Side-chain swaps in a minibinder against a Pcc1-like subunit

The target is the KEOPS complex Pcc1-like subunit from Haloarcula.

Target sequence: MTAPHQTHLTAEYDSAAQARAIERSIRPEIDDIEGDRTTARLGRDGQRVELTVAATDLVALRAGINTWLTLRGVAEDALVGRK

Starting binder sequence: NPEPEIVLRFSLRSPSGALKYLTIDFITREVTEEMLEFMLDMVREALRDVKREAAELAREGELDRRAYRESLRNLRRAIRELRRMLREVRRRSQ

Predicted starting complex, target first:
């Protein structure tokens, strides 16, 4: 099945330790996104966290938005210590 | 007649400065008025969200002003690009 919609996200952090922490924080949400019509792939290379979401409809775009919001929130929580 | 891919790329930093860059690419084979309107709504929502969080951070003395201004500029540019694409799609359907 060929997916017509894809979202690619690349997040760069100040250190590999930060990137690793972010990867651990978002992996459960990525697992929740995958399904029959949605594929998600999460990876990390040093200071960069990469995510690809592909799906057959606008659900993939919404999943990409949700993942983006999670990444931003986790980064802010980690930096400022907010809960 | 070609089936163009939309590649909308924009970058953000969190208003706190914690995230150095987040680059987002949207890719699709089905460029429609509905798709562009959906993306525009999403980017507008992100702009409102960033402004709200920046106000909170400013009250706490934790706002990274350069990161905030860069994010505002990039979100506004994305909105302009989406509006341009929407006009082109609409013109071709006339």
């Amino acid at each position: 099945m060929t997916a017509p919609h894809q979202t690619h996200l690349t997040a760069e952090y100040d250190s590999a330790a930060q990137a690793r922490a972010i990867e651990r924080s978002i992996r459960p949400e990525i697992d929740d996104i995958e399904g029959d019509r949605t594929t998600a792939r999460l990876g990390r290379d040093g200071q960069r966290v990469e995510l690809t979401v592909a799906a057959t409809d606008l659900v993939a775009l919404r999943a990409g938005i949700n993942t983006w919001l999670t990444l931003r929130g986790v980064a802010e929580d980690a930096l400022v210590g907010r809960k | 007649n070609p089936e163009p891919e939309i590649v909308l790329r924009f970058s953000l930093r969190s208003p706190s400065g914690a995230l150095k860059y987040l680059t987002i690419d949207f890719i699709t084979r089905e460029v429609t008025e509905e798709m562009l309107e959906f993306m525009l709504d999403m980017v507008r929502e992100a702009l409102r969200d960033v402004k709200r969080e920046a106000a909170e951070l400013a009250r706490e003395g934790e706002l990274d002003r350069r990161a905030y201004r860069e994010s505002l500029r990039n979100l506004r540019r994305a909105i302009r690009e989406l509006r341009r694409m929407l006009r082109e799609v609409r013109r071709r359907s006339q």

Every structure and binding outcome here is computed rather than measured.

What happens with Glu34Trp, which replaces a residue in the binder's first helix that only grazes the target's Leu58? Predicted affinity is lower, so the starting sequence remains the working design. Tryptophan does rest against Leu58, but the added contact may not repay the cost of placing a bulky ring there.

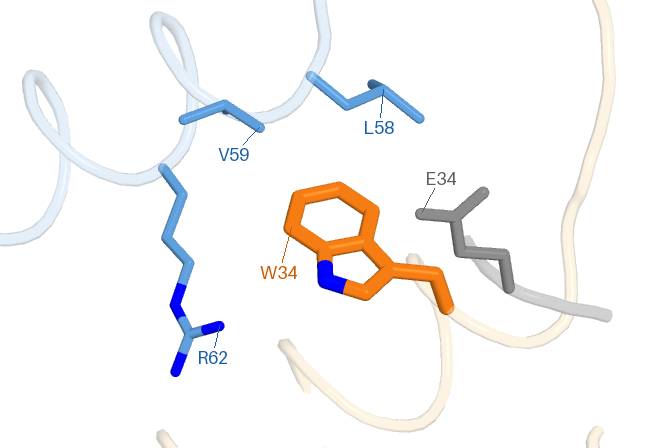
Glu34Trp near the target's Leu58 and Arg62, with the old side chain in gray, the new one in orange and target residues in blue. The close-ups each come from a single predicted structure, whose polar contacts are dashed; the text goes by what most predictions agree on, which may be fewer bonds.

How does Thr28Ala+Met35Val fare, when the threonine hydrogen-bonds to the target's His5 and Pro4 backbone, and the methionine lies against its His5 and Leu58? Predicted affinity is much higher, and this mutant becomes the working design. Alanine only brushes Pro4, and valine sits at the fringe of His5 and Leu58. These thinner contacts do not explain the gain, and neither swap can be credited alone.

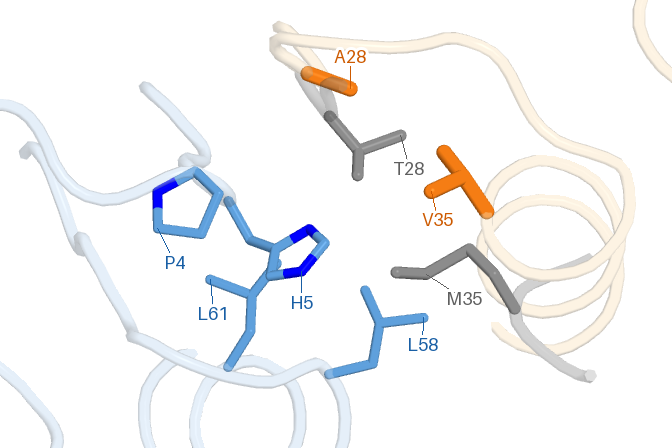
Thr28Ala+Met35Val beside the target's Pro4, His5 and Leu58.

In the binder's second strand, Phe26 rests on the target's Thr7, while Ile27 meets the target's Gln6 through both packing and backbone hydrogen bonding. What does Phe26Thr+Ile27Asn do? It is predicted to destabilize the complex severely. Neither new residue keeps a lasting contact, the binder shifts, and more distant contacts disappear. Two smaller, polar side chains probably remove nonpolar support that holds the strand in place.

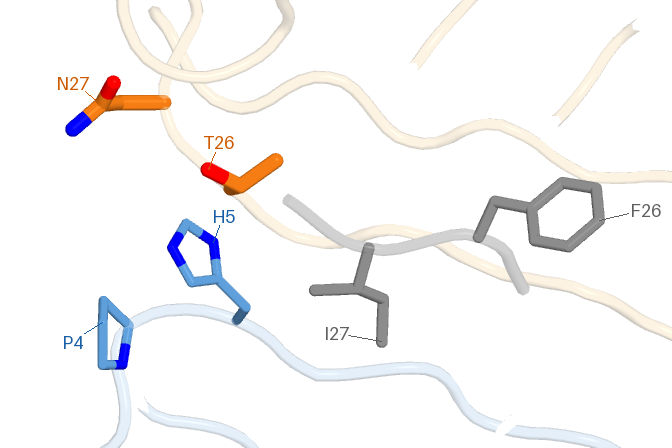
Phe26Thr+Ile27Asn near the target's Pro4 and His5, with the old binder laid onto the new pose.

In the following loop, the binder's Arg29 hydrogen-bonds to the backbone of the target's Thr2 and Pro4 and leans on the Pro4 ring. Where does Arg29Pro lead? The swap is computed to be unfavorable. Proline still touches Pro4, but the hydrogen bonds vanish, a plausible cost for a residue with neither a backbone NH nor a side-chain donor.

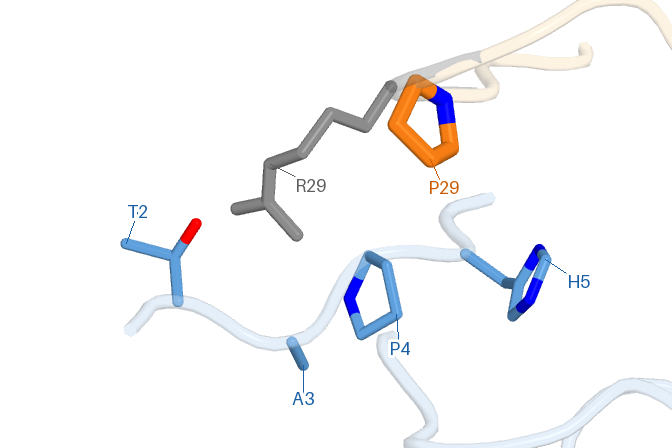
Arg29Pro alongside the target's Thr2 through His5.

What about Arg29Lys+Glu34Trp, replacing that same arginine and a glutamate that now lies against the target's Leu58? Predicted affinity is far lower. Tryptophan keeps the Leu58 contact, while lysine touches the target's Pro4 without arginine's hydrogen bonds. Positive charge alone seems insufficient at position 29, although the tryptophan, unfavorable earlier, may share the blame.

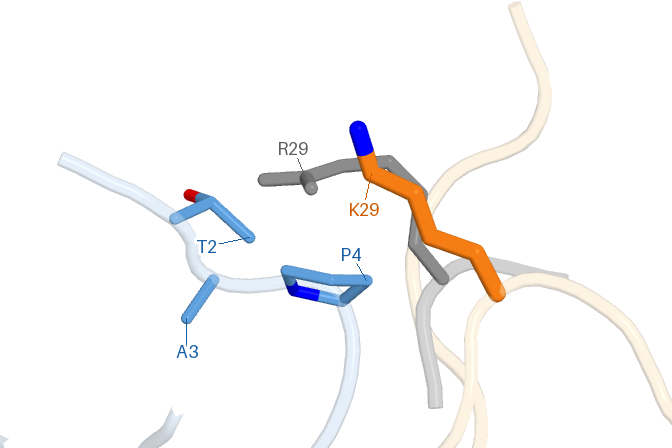
Arg29Lys with the target's Thr2, Ala3 and Pro4.

The binder's Ile24 sits in the second strand against the target's Leu9, so what follows from Ile24Gln? It is predicted to impair binding. Glutamine stays against Leu9 and hydrogen-bonds to the target's Thr7, as does the binder's Asp25, but the binder's Phe26 loses its contact with Thr7. The new polar interactions apparently do not make up for disturbed nonpolar packing.

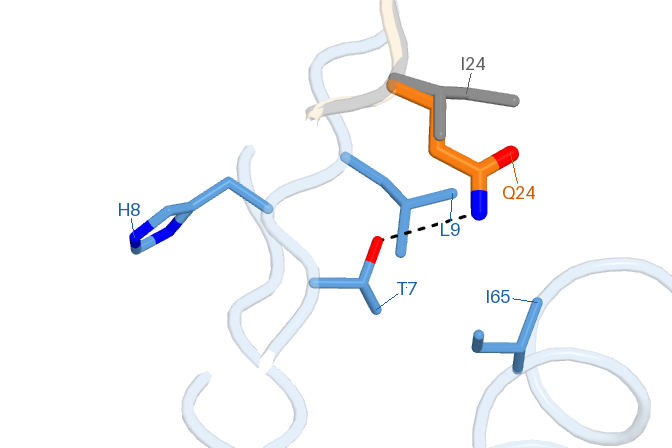
Ile24Gln facing the target's Thr7 and Leu9.

The binder's loop residue Ala18 skims the target's Tyr13, Glu76 and Val80, and its Ala28 just reaches the target's Pro4. How does Ala18Met+Ala28Ser compare? Predicted affinity is about the same, and neither swap is kept. Methionine settles against the target's Glu76, Leu79 and Val80, and serine restores the hydrogen bonds that threonine once made. Either these contacts are worth little, or the swaps offset each other.

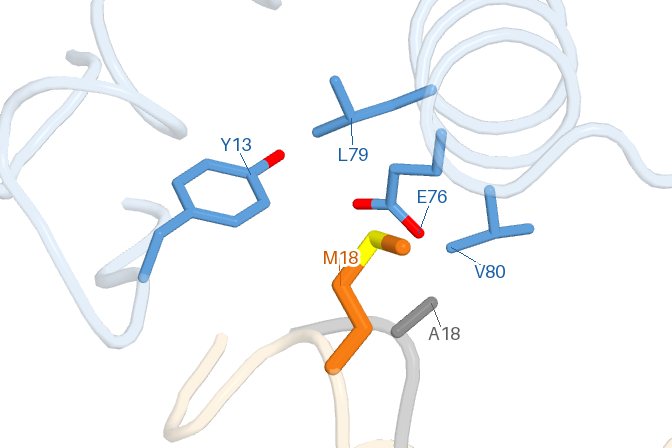
Ala18Met among the target's Glu76, Leu79 and Val80.

What comes of Leu22Ala+Glu34Ile, given that the strand leucine nestles against the target's Ala11 and Trp68, and the glutamate against its Leu58? The pair is predicted to be very damaging. Alanine keeps Ala11 but loses Trp68, isoleucine hardly meets Leu58, and the binder's Arg29 lets go of the target's Thr2. Leucine's reach from a target strand to a target helix likely matters, though this mutant does not isolate it.

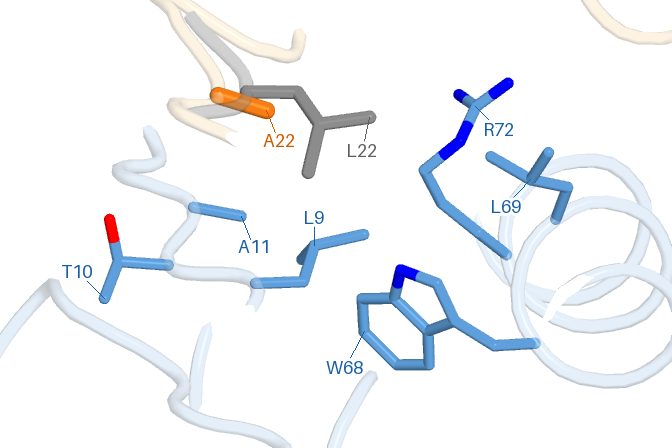
Leu22Ala opposite the target's Ala11 and Trp68.

The binder's Asp25 pairs its backbone with the target's His8 and also packs against that residue. What is the effect of Asp25Leu? Predicted affinity is lower. The backbone pairing survives but the packing does not, suggesting that a polar or acidic side chain suits this histidine better than a hydrocarbon does.

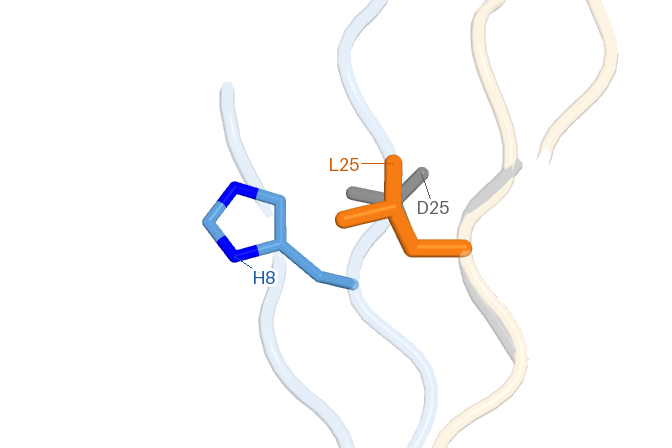
Asp25Leu across from the target's His8.

And Asp25Glu+Ile27Val, at the strand positions facing the target's His8 and Gln6? This mutant is predicted to be tolerated, with no real change, and is not carried forward. Glutamate preserves aspartate's contacts, while valine preserves isoleucine's and also touches His8. Keeping an acid at one position and a branched nonpolar residue at the other probably leaves the strand much as it was.

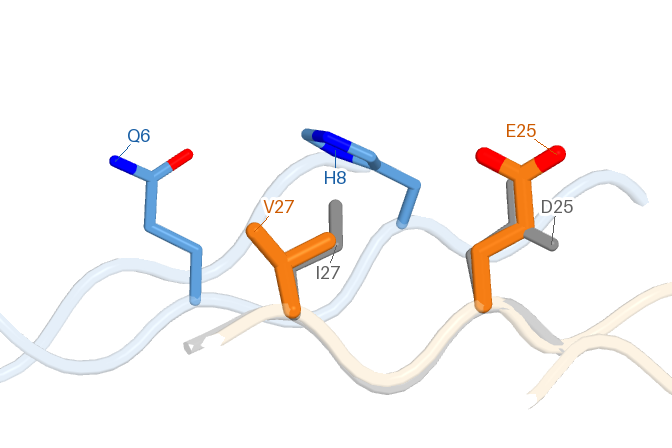
Asp25Glu+Ile27Val with the target's Gln6 and His8.

What should we expect from Ala28Arg, where the alanine makes only a glancing contact with the target's Pro4? The swap is computed to be strongly unfavorable. Arginine finds no stable partner, and the binder's Arg29 and Met42 lose the target's Thr2 and Arg62, respectively. Since alanine and serine are both accommodated here, arginine's size or charge may be unsettling its surroundings.

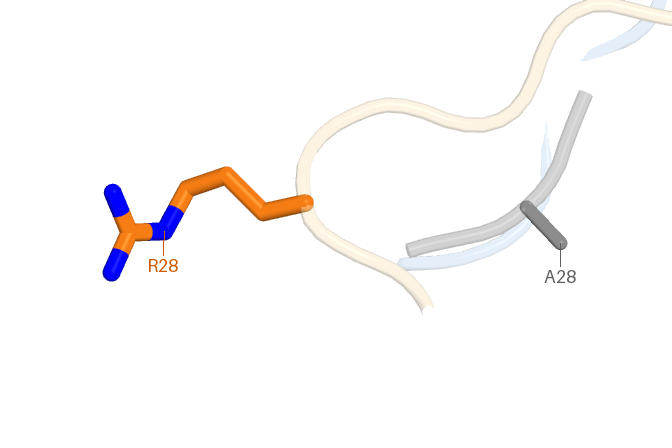
Ala28Arg, with the old binder laid onto the new pose and no target residue close enough to draw.

How does Asp25Glu+Arg29Pro behave, changing the aspartate beside the target's His8 and the arginine bonded to its Thr2 and Pro4? It is predicted to destabilize the complex. Glutamate holds on to His8, but proline again forfeits the hydrogen bonds, and the binder's Lys20 loses its salt bridge to the target's Glu12. Proline is the likelier cause, being unfavorable by itself.

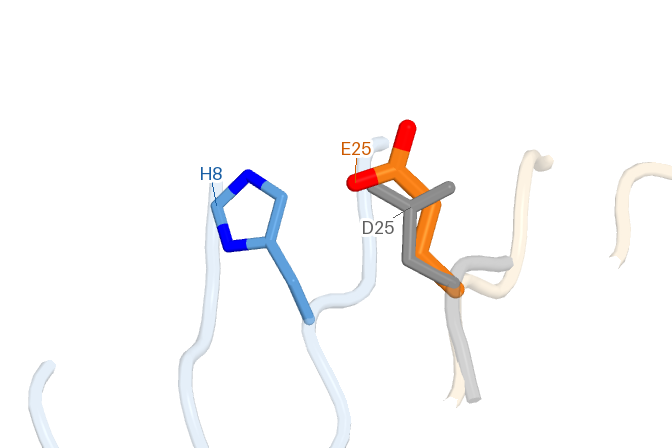
Asp25Glu next to the target's His8.

What of Ile24Leu+Glu60Asp, where the isoleucine contacts the target's Leu9 and the helix glutamate lightly touches its Arg82? Predicted affinity is lower. Leucine still meets Leu9, while the shorter aspartate has no persistent contact. The cost could lie in that reduced reach or in giving up isoleucine's beta branching, which generally suits strands.

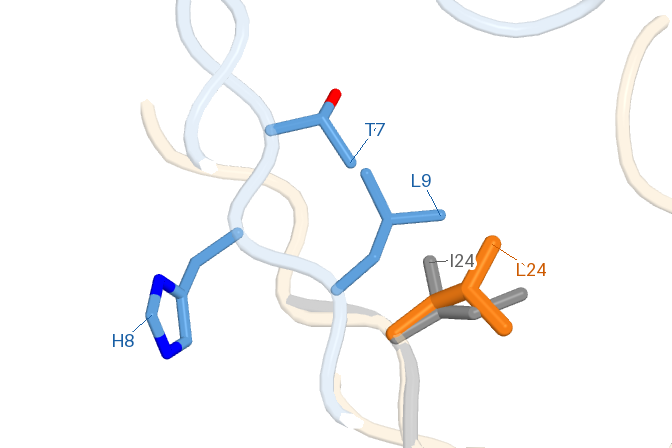
Ile24Leu near the target's Thr7, His8 and Leu9.

The binder's Tyr21 engages the target's Glu12 through backbone pairing, side-chain hydrogen bonding and packing, and its helix residue Phe38 covers the target's Leu58, Leu61 and Arg62. What does Tyr21Glu+Phe38Gly bring? It is predicted to impair binding. Glutamate keeps the backbone pairing but puts a like charge near Glu12, and glycine scarcely reaches Leu58. Contacts are both gained and lost elsewhere. Removing the phenyl ring plausibly uncovers a nonpolar patch, and glycine tends to weaken helices.

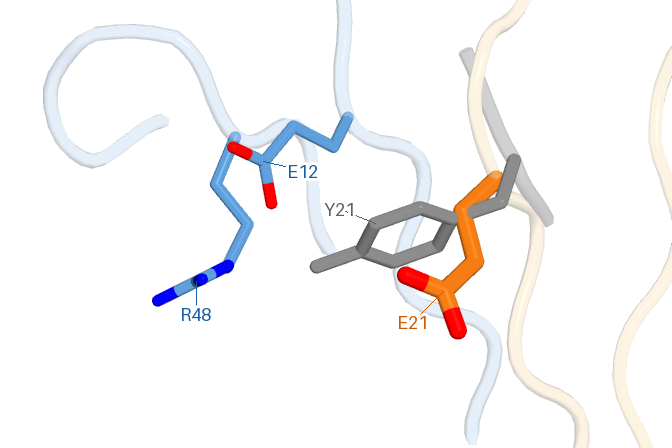
Tyr21Glu with the target's Glu12 and Arg48.

What about Tyr21Glu+Ala46Met, replacing the same tyrosine at the target's Glu12 along with a helix alanine that has no regular target partner? The pair is predicted to be advantageous and becomes the working design. Glutamate again pairs with the Glu12 backbone despite the like charge, and methionine just grazes the target's Leu69. Methionine might fill spare space, but the contacts do not clearly explain the gain, and neither swap is tested alone. The result does point to Phe38Gly as the previous mutant's likelier liability.

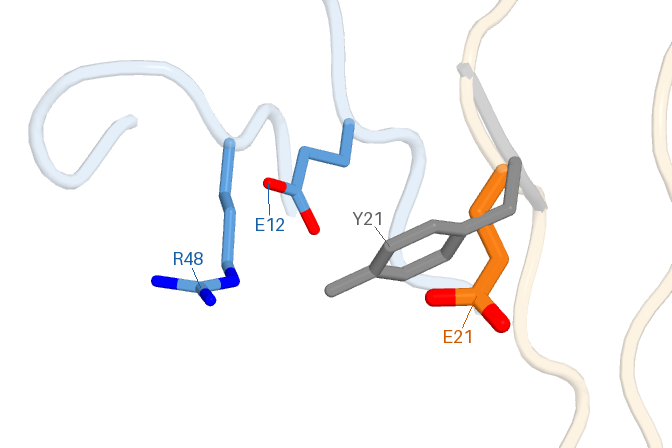
Tyr21Glu in this mutant, beside the target's Glu12 and Arg48.

The binder's Glu60 now forms a salt bridge with the target's Arg82, while its Ala18 still skims the target's Tyr13, Glu76 and Val80. How does Ala18Ser+Glu60Asp turn out? Predicted affinity is essentially unchanged, and the working design stays. Serine hydrogen-bonds to Glu76, and aspartate loses the salt bridge. The effects may cancel, or both may be minor.

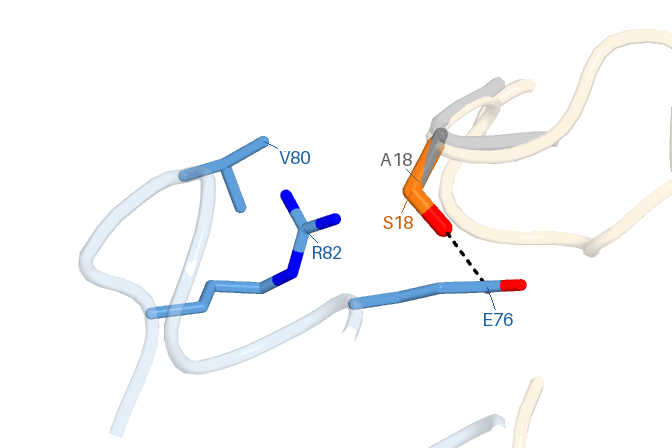
Ala18Ser near the target's Glu76, Val80 and Arg82.

What does Glu45Arg do, reversing the charge of a binder helix residue that is salt-bridged to the target's Arg62? It is predicted to be tolerated, with no gain, and is not adopted. Two positive side chains now sit close together, and the binder's Pro4 picks up a contact with the target's Thr2. The original salt bridge may contribute little, perhaps because water screens these flexible charges.

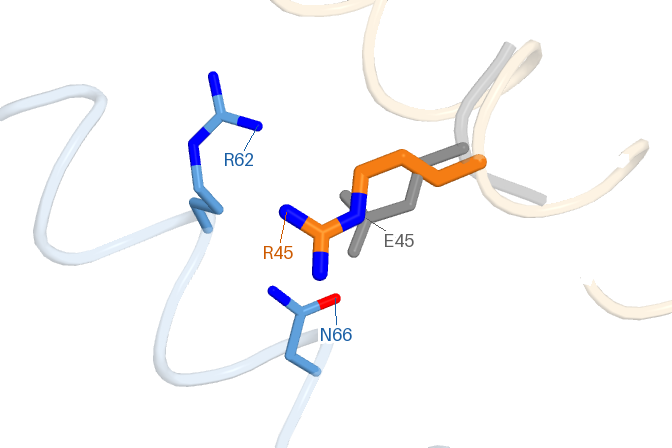
Glu45Arg beside the target's Arg62 and Asn66.

The binder's Met42 lies against the target's Arg62 and Ile65, a helical turn from that same glutamate. What results from Met42Trp+Glu45His? The pair is computed to be about neutral and is set aside. Tryptophan contacts the target's Ile65 and Leu69 and hydrogen-bonds to its Asn66, whereas histidine makes no lasting contact. There seems to be room for a large ring here, though its separate worth is unknown.

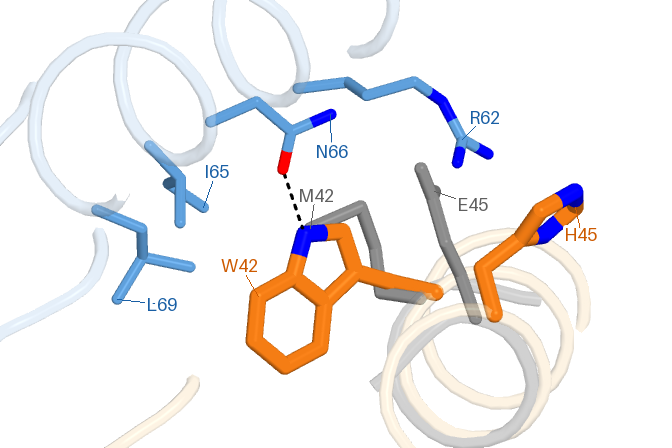
Met42Trp+Glu45His facing the target's Arg62, Ile65, Asn66 and Leu69.

How does Leu19Tyr fare, in the binder loop where leucine rests on the target's Ala11 and Tyr13? It is predicted to improve binding and joins the working design. Tyrosine keeps Tyr13 but gives up Ala11, and the binder's Ala18 now settles against the target's Glu76. Contact between the aromatic rings, or a better seated loop, could account for the gain.

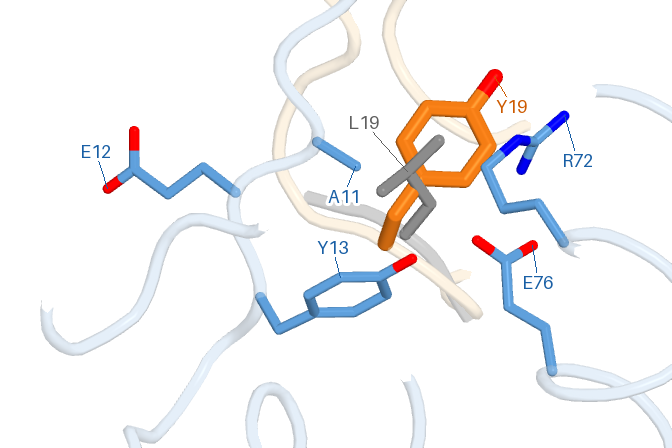
Leu19Tyr among the target's Ala11, Tyr13 and Glu76.

The best design overall carries Leu19Tyr+Tyr21Glu+Thr28Ala+Met35Val+Ala46Met. Its interface is modelled with confidence, and its predicted affinity is much higher than that of the starting binder.

Final binder sequence: NPEPEIVLRFSLRSPSGAYKELTIDFIAREVTEEVLEFMLDMVREMLRDVKREAAELAREGELDRRAYRESLRNLRRAIRELRRMLREVRRRSQ

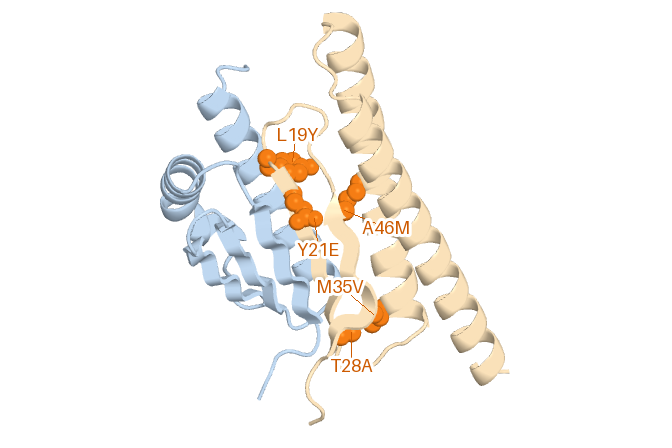
The whole final complex, with the target in pale blue, the binder in pale orange and side chains that differ from the start as orange spheres.

What, then, does this target want from a binder? The predictions favor a strand whose backbone pairs with the target's Gln6, His8, Thr10 and Glu12, followed by an arginine at binder position 29 that hydrogen-bonds to the target's Thr2 and Pro4. Along this stretch of the binder they favor tyrosine at 19, isoleucine at 24, an acid at 25 and a small residue at 28. Paired swaps also suggest keeping leucine at 22, phenylalanine at 26 and a branched nonpolar residue at 27.

On the binder's helix, the predictions favor large nonpolar side chains at 38 and 42, over the target's Leu58, Leu61 and Ile65. The binder's Val35 is supported only together with Ala28, and its Met46 only together with Glu21. Salt bridges from binder positions 45 and 60 appear more negotiable.

The models argue against glutamine at binder position 24, leucine at 25, arginine at 28, proline at 29 and tryptophan at 34, and probably against lysine at 29 or cutting back the side chains at 22 and 38. Extra contacts alone do not reliably raise predicted affinity, so the favored binder first preserves the paired strand and the nonpolar packing beside it.